# Designing a helical minibinder against a HIRAN domain

This site on a HIRAN domain-containing protein poses a problem of mixed chemistry. Its strands and loops set charged side chains, hydroxyls and exposed backbone beside small nonpolar patches. A binder must cover the nonpolar surface while replacing the hydrogen bonds that polar groups give up as they leave water.

Target sequence: MKAIGHIHLIWRAGKGSRRISVGTIKKSASEGIRFQYNQEGVEQAKKLGFVHYEGFPDTDKIYNENVIEIFGQRLMRSERPDLQDFYDFWNIDLSKKEDKYYMLAFTQGLLPTDNFEFLAHFNPVKNLSFVTEITNLLKSQIPSDKVADGDVLRYELEPNNQYDNNAVKVFKEDLYLGHIKLIHCSVFHKTNKQFNLTVQGTEKNGVLKRIFVKASL

Starting binder, 68 residues: MTEAQKLKLDSIEKRVHDLFELKKDSDATIKRKVKKLLKQAKEIAKENPGREFVEEFIEETEESIKEL

A model of the two together, with the target as the first chain:
Amino acid sequence: MKAIGHIHLIWRAGKGSRRISVGTIKKSASEGIRFQYNQEGVEQAKKLGFVHYEGFPDTDKIYNENVIEIFGQRLMRSERPDLQDFYDFWNIDLSKKEDKYYMLAFTQGLLPTDNFEFLAHFNPVKNLSFVTEITNLLKSQIPSDKVADGDVLRYELEPNNQYDNNAVKVFKEDLYLGHIKLIHCSVFHKTNKQFNLTVQGTEKNGVLKRIFVKASL
Amino acid sequence: MTEAQKLKLDSIEKRVHDLFELKKDSDATIKRKVKKLLKQAKEIAKENPGREFVEEFIEETEESIKEL
């Protein structure tokens, strides 16, 4: 079983806006890597200013050529010595640093210049380890000193949540922090094995702004 | 790769996925069924040398059965 089931191309109108899946990147032995827009997602996103991903201008087409080459342009070059901190933060298997499909899934393909994210539906394979983010954090206004790098977190599944049965609540002891990011939460429901959650990093300004979490089996 | 080979490979890939995900069978039974499917995938690979995604699928599937 592959660690990466498939990858959602996620778009947001801006920070704080809801995540919209505008497309799916799939990999198969017969067809390689393909990209297809999600028509419902594109329709919703266009109301908020979405046009298309650069390089894929036709939202009705299934793309099966140059897909990973085009998306891979967002990835940092693999031979620069200043990339070691980047690989460490994302917990990258260095033997796979040239695998663009792997790198998009495990680093989310983030750029400071746009609002795209590459969020993988993971499978609960042995030794799965990925970095995700807690959402809904800012409404809690948690003081910066409450959470530190390396802290162990616990989680609770919400299978009976009428709004999202894939939801995963995250806590430090009794302190509610928020939820695991959309799409990344699904793998927690696919296994009865316990994930280890640790704080991978934080952004702070008097209060916690962002918490990155390493989830490991 | 012929269309028939593509369809057969798609079926093999789906059946391997379902064997691991559904977990209806013992580990020993999963290994035997997956090894049979791998043999078929390897025959397709011999007829289509240099198809890196076919070779990757075979390698990843072999690693997966080692973990059973």

All structures and effects on binding here are computed judgments of a modelled interface, not measurements.

The binder engages through helices 1 and 3, mainly around the target's Lys27 to Ile33 turn and its N-terminal Met1 and Lys2. Each variant is made from, and compared with, the working design, meaning the best so far.

## Around the target's turn

The first variant combines R51K, in a binder loop, with V54L, on helix 3. Arg51 grazes target Ser30, and Val54 grazes target Ala29. The predicted verdict is neutral, so neither substitution is kept. Lys51 has no stable contact and Leu54 still only brushes Ala29, suggesting that both are peripheral.

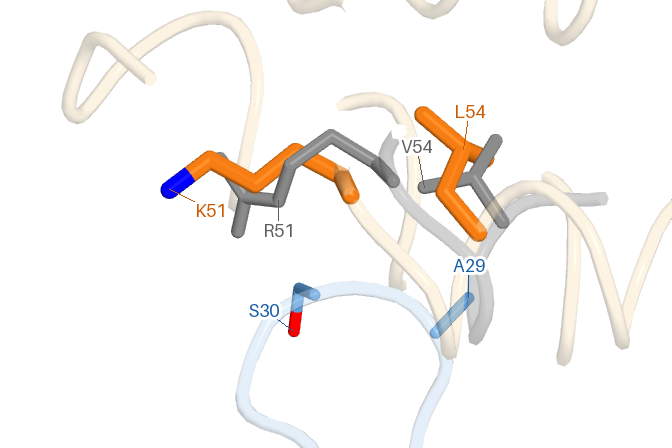
R51K and V54L, with old side chains in gray, new ones in orange, and target Ala29 and Ser30 in blue. Here and below, any dashes link polar atoms that lie close in one sampled model; only those that persist from model to model count as bonds in the text.

Next, R51Q accompanies F53I. Unlike the peripheral Arg51, binder Phe53 lies across target Lys27, Ala29, Gly32 and Ile33. This variant is predicted to bind worse and is dropped. Its pose is too uncertain to assign contacts. A branched isoleucine may cover the turn less well than a flat ring, though R51Q could contribute.

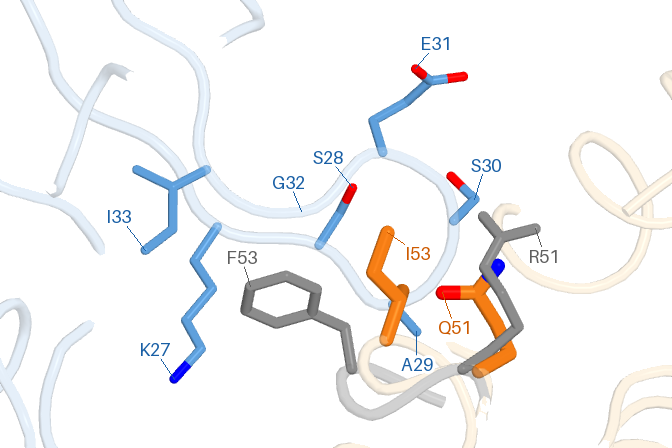
F53I and R51Q, laid onto the earlier design's pose beside target Lys27 through Ile33.

## Helix 1 and the target's N-terminus

E21F replaces a helix 1 glutamate that has no lasting contact with the target. By the model's reckoning, this is a far stronger binder, and it becomes the working design. Phe21 rests against target Met1, Asn123, Pro124 and Val125. The likely reason is that the ring buries a largely nonpolar patch, which offers little to a carboxylate.

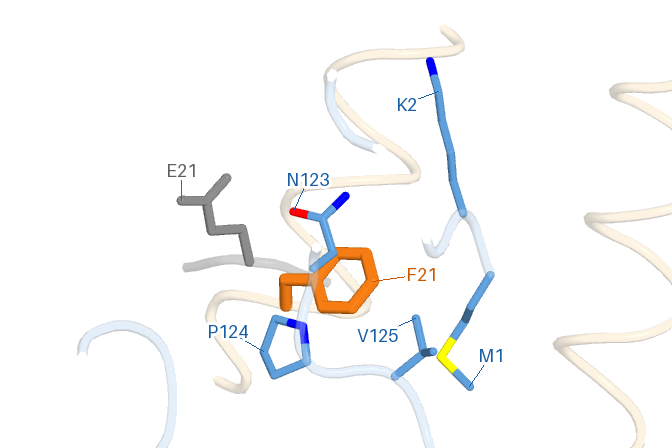
E21F with target Met1, Lys2, Asn123, Pro124 and Val125.

## Across the helical bundle

K6R, F20Y and F53Y come together. Binder Lys6 touches target Ser30 and forms a salt bridge with Glu31, while binder Phe20 meets target Met1 and Phe53 covers the turn. These substitutions are predicted to weaken binding and are discarded. Both tyrosines keep their predecessors' partners, but Arg6 loses the salt bridge and the pose shifts. The lost charge pair is a plausible cause, though it is not isolated.

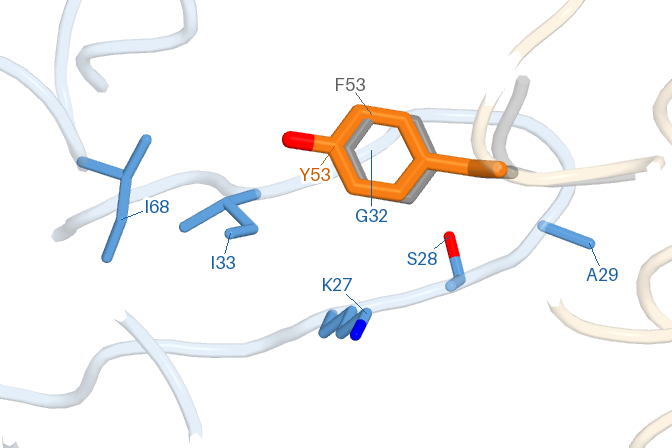
F53Y with target Lys27, Ala29, Gly32 and Ile33.

Another variant joins F53Y to L22G and V54L. Binder Leu22 has no stable target contact, Phe53 covers the turn, and Val54 skims target Ala29. The binder appears to bind more tightly in the model, so all three carry forward. Gly22 gains no partner, Leu54 remains marginal, and Tyr53 keeps target Lys27, Gly32 and Ile33 but loses Ala29. These contacts do not explain the gain.

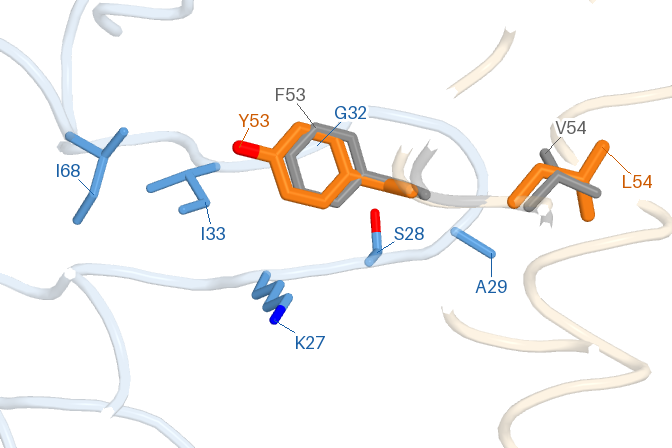
F53Y and V54L with target Lys27, Ala29, Gly32 and Ile33.

K36A shortens a helix 2 lysine that does not engage the target. It seems not to matter for predicted binding, and Lys36 stays. Ala36 makes no contact either, as expected away from the interface.

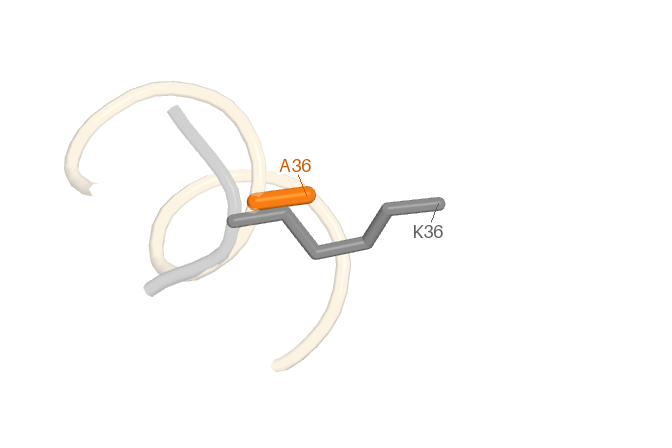
K36A, with no target residue near enough to draw.

## The contact face of helix 1

F21R puts a charged side chain where the ring meets target Met1 and Asn123 through Val125. The computed verdict is a large loss, so Phe21 stays. Arg21 retains only Met1, and binder Ser64 loses both its packing against Met1 and its hydrogen bond to that residue's backbone. Arginine, like glutamate, is probably too polar for this patch.

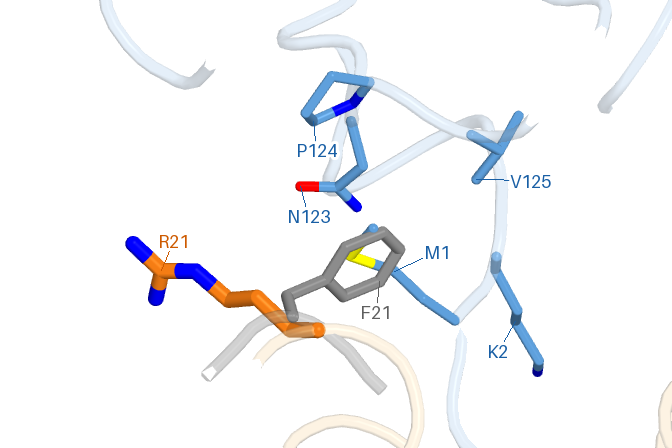
F21R with target Met1, Asn123, Pro124 and Val125.

Now consider K6R, H17Y and K23R. In the working design, Lys6 pairs with target Glu31, His17 touches target Met1 and hydrogen bonds to Asn123, and Lys23 skims target Lys190 through Asn192. This variant is expected to bind worse and is set aside.

Arg6 touches Glu31 without a salt bridge, and Tyr17 keeps the Asn123 bond but loses Met1. Arg23 gains a hydrogen bond to the Lys190 backbone, while binder Leu9 and Tyr53 reach target Ala29. The losses may outweigh these additions, but no single substitution can be blamed.

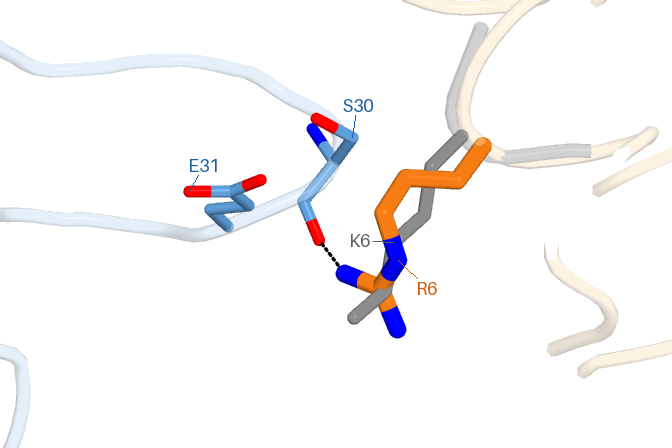
K6R with target Ser30 and Glu31.

## The nonpolar patch and the turn

F21M and Y53F alter the binder's rings on the Met1 patch and the turn, respectively. The model reckons this a weaker binder, and the working design stands. Met21 touches target Met1, Pro124 and Lys190 but not Asn123 or Val125, and binder Ser64 stops packing against Met1. Phe53 regains target Ala29, so poorer coverage of the patch by flexible methionine is the likelier cause.

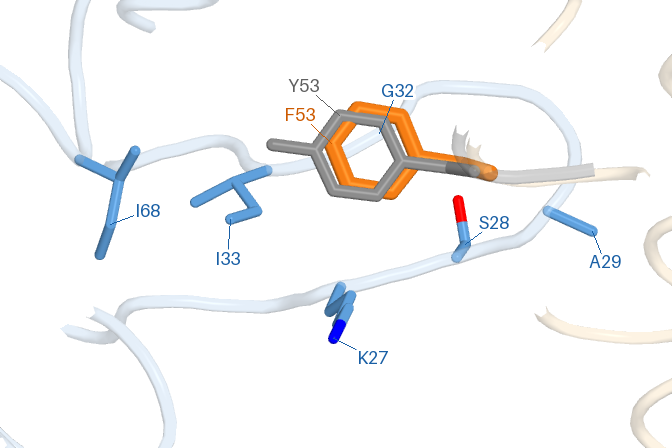
Y53F with target Lys27, Ala29, Gly32 and Ile33.

D10N, E13Q and K23L each remove a binder charge. Asp10 hydrogen bonds to target Ser30. Glu13 forms a salt bridge with target Lys2, lies against Ser28 and hydrogen bonds to the Ala29 backbone. Lys23 only brushes the target. Together the substitutions make predicted binding far worse, and none is kept.

No reliable pose emerges. Amides cannot form salt bridges and generally accept hydrogen bonds more weakly than carboxylates, which could explain the loss, although K23L may share responsibility.

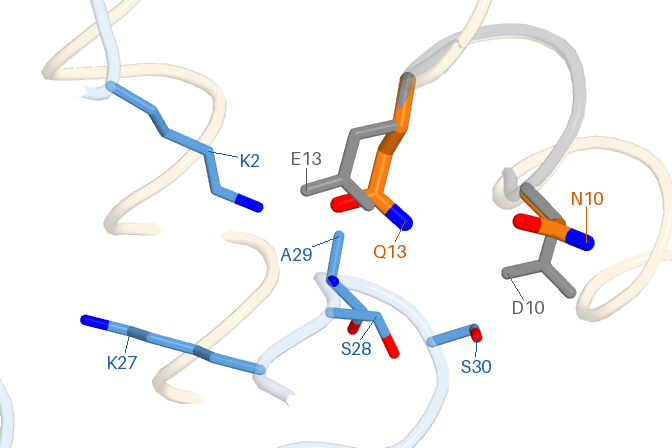
D10N and E13Q, laid onto the earlier design's pose beside target Lys2, Ser28, Ala29 and Ser30.

## Along helix 3

Y53F is now paired with E63K. Binder Tyr53 contacts target Lys27, Gly32 and Ile33, while Glu63 has no steady target partner. With this pair, the modelled binder appears to bind more tightly, and both enter the working design. Phe53 adds target Ala29, and Lys63 remains unengaged. A closer fit to the turn or the altered overall charge may help. Because F53Y also appears in an improved variant, the preference between the rings remains unsettled.

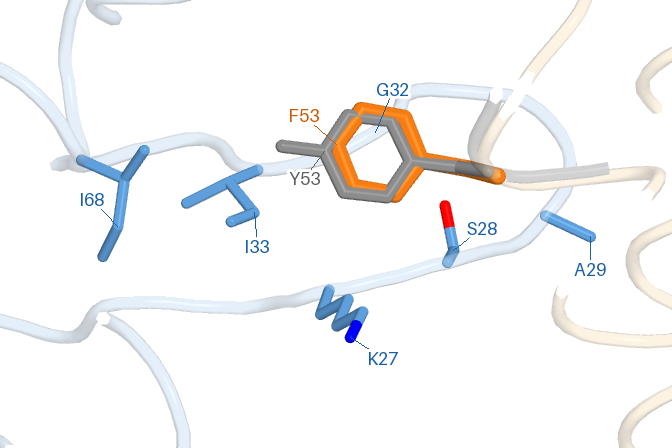
Y53F beside target Lys27, Ser28, Ala29, Gly32 and Ile33.

S64W replaces the binder serine that touches target Met1 and hydrogen bonds to its backbone. It seems to hurt predicted binding, so Ser64 stays. Trp64 reaches target Met1 and Lys2, but the hydrogen bond disappears, and binder Phe20 and Phe21 both lose Met1. The bulky indole probably disrupts their packing.

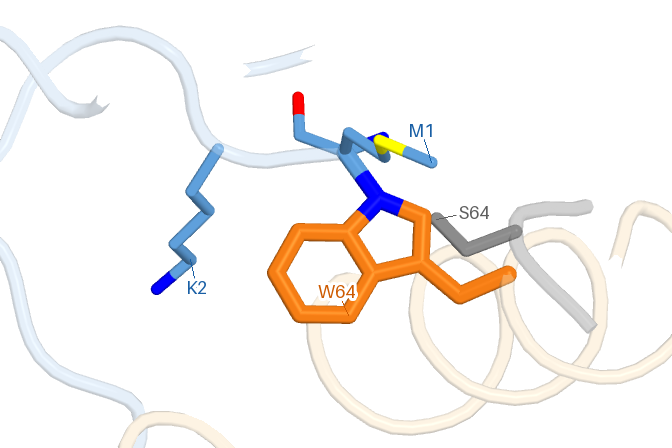
S64W with target Met1 and Lys2.

## Charge pairs around the turn

K6R and E56I alter two salt bridges, binder Lys6 with target Glu31 and binder Glu56 with target Lys27. The predicted verdict is a large loss, and both are rejected. Arg6 keeps only target Ser30, and Ile56 scarcely reaches Lys27. Losing both bridges is the likely cost. Arginine preserves lysine's charge, but its different length and shape may not suit the pairing.

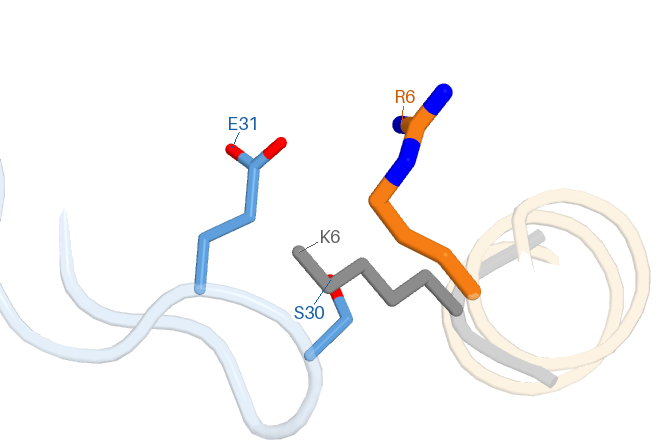
K6R beside target Ser30 and Glu31.

E13Q and F53G change the binder glutamate paired with target Lys2 and the ring spanning the turn. This variant is predicted to bind far worse and is dropped. Gln13 keeps its hydrogen bond to the target Ala29 backbone but loses the salt bridge. Gly53 only grazes target Ser28 and Ala29, although binder Leu54 now settles against Ala29. Either loss could matter, and glycine may also destabilize helix 3.

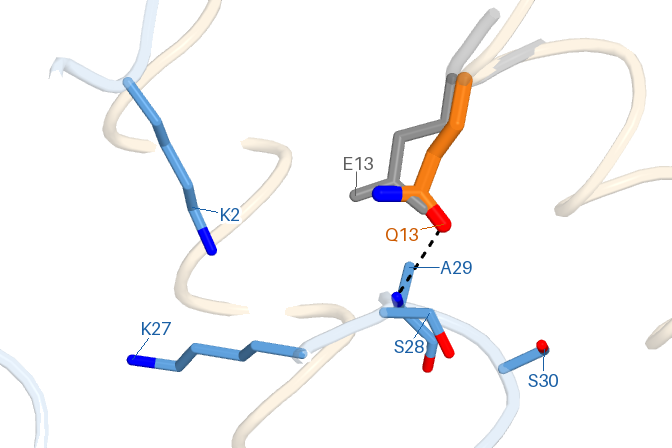
E13Q with target Lys2, Ser28 and Ala29.

## Beside the target's Pro124 loop

F21W enlarges the binder ring lying against target Met1, Asn123, Pro124 and Val125. By the model's reckoning, this is a weaker binder, so Phe21 stays. Trp21 has the same partners, so contacts alone do not explain the result. The larger ring may simply fit less well.

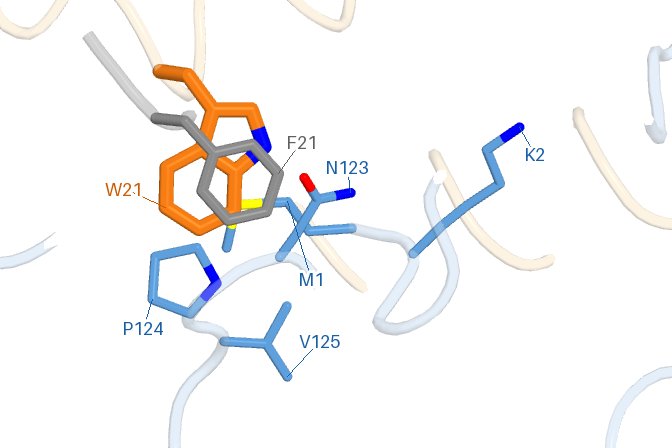
F21W with target Met1, Asn123, Pro124 and Val125.

## What the target wants

The best design overall carries E21F, L22G, V54L and E63K, with Phe53 restored. It has a confidently modelled interface and is predicted to bind far better than the starting binder.

Final sequence: MTEAQKLKLDSIEKRVHDLFFGKKDSDATIKRKVKKLLKQAKEIAKENPGREFLEEFIEETEKSIKEL

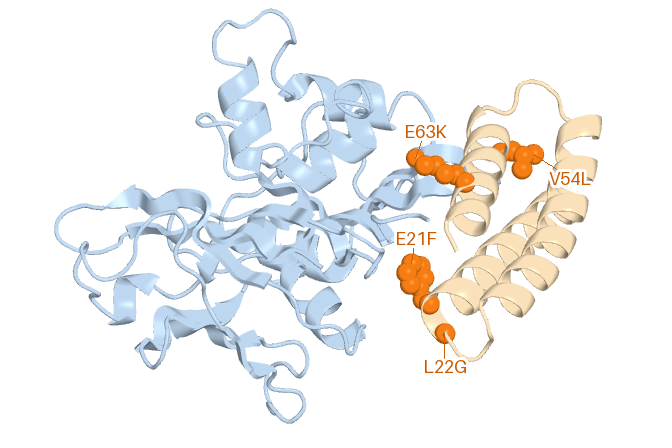
The final complex, with the target in pale blue, the binder in pale orange, and side chains that differ from the start as orange spheres.

The predictions most clearly favor phenylalanine at binder position 21, against target Met1 and Asn123 through Val125. They also favor an aromatic ring at position 53 over the turn, and a small hydrogen-bonding serine at 64 beside Met1. Binder Leu9, Phe20 and Phe57 supply further packing, though none is tested alone.

The favored polar arrangement pairs binder Lys6 with target Glu31, Asp10 with Ser30, Glu13 with Lys2, and Glu56 with Lys27. The evidence for these, as for position 53, comes from combined substitutions.

The predictions argue against a charge or a larger ring at 21 and against tryptophan at 64. More tentatively, they disfavor methionine at 21, arginine at 6, loss of the ring at 53, and neutralizing the binder's interface carboxylates.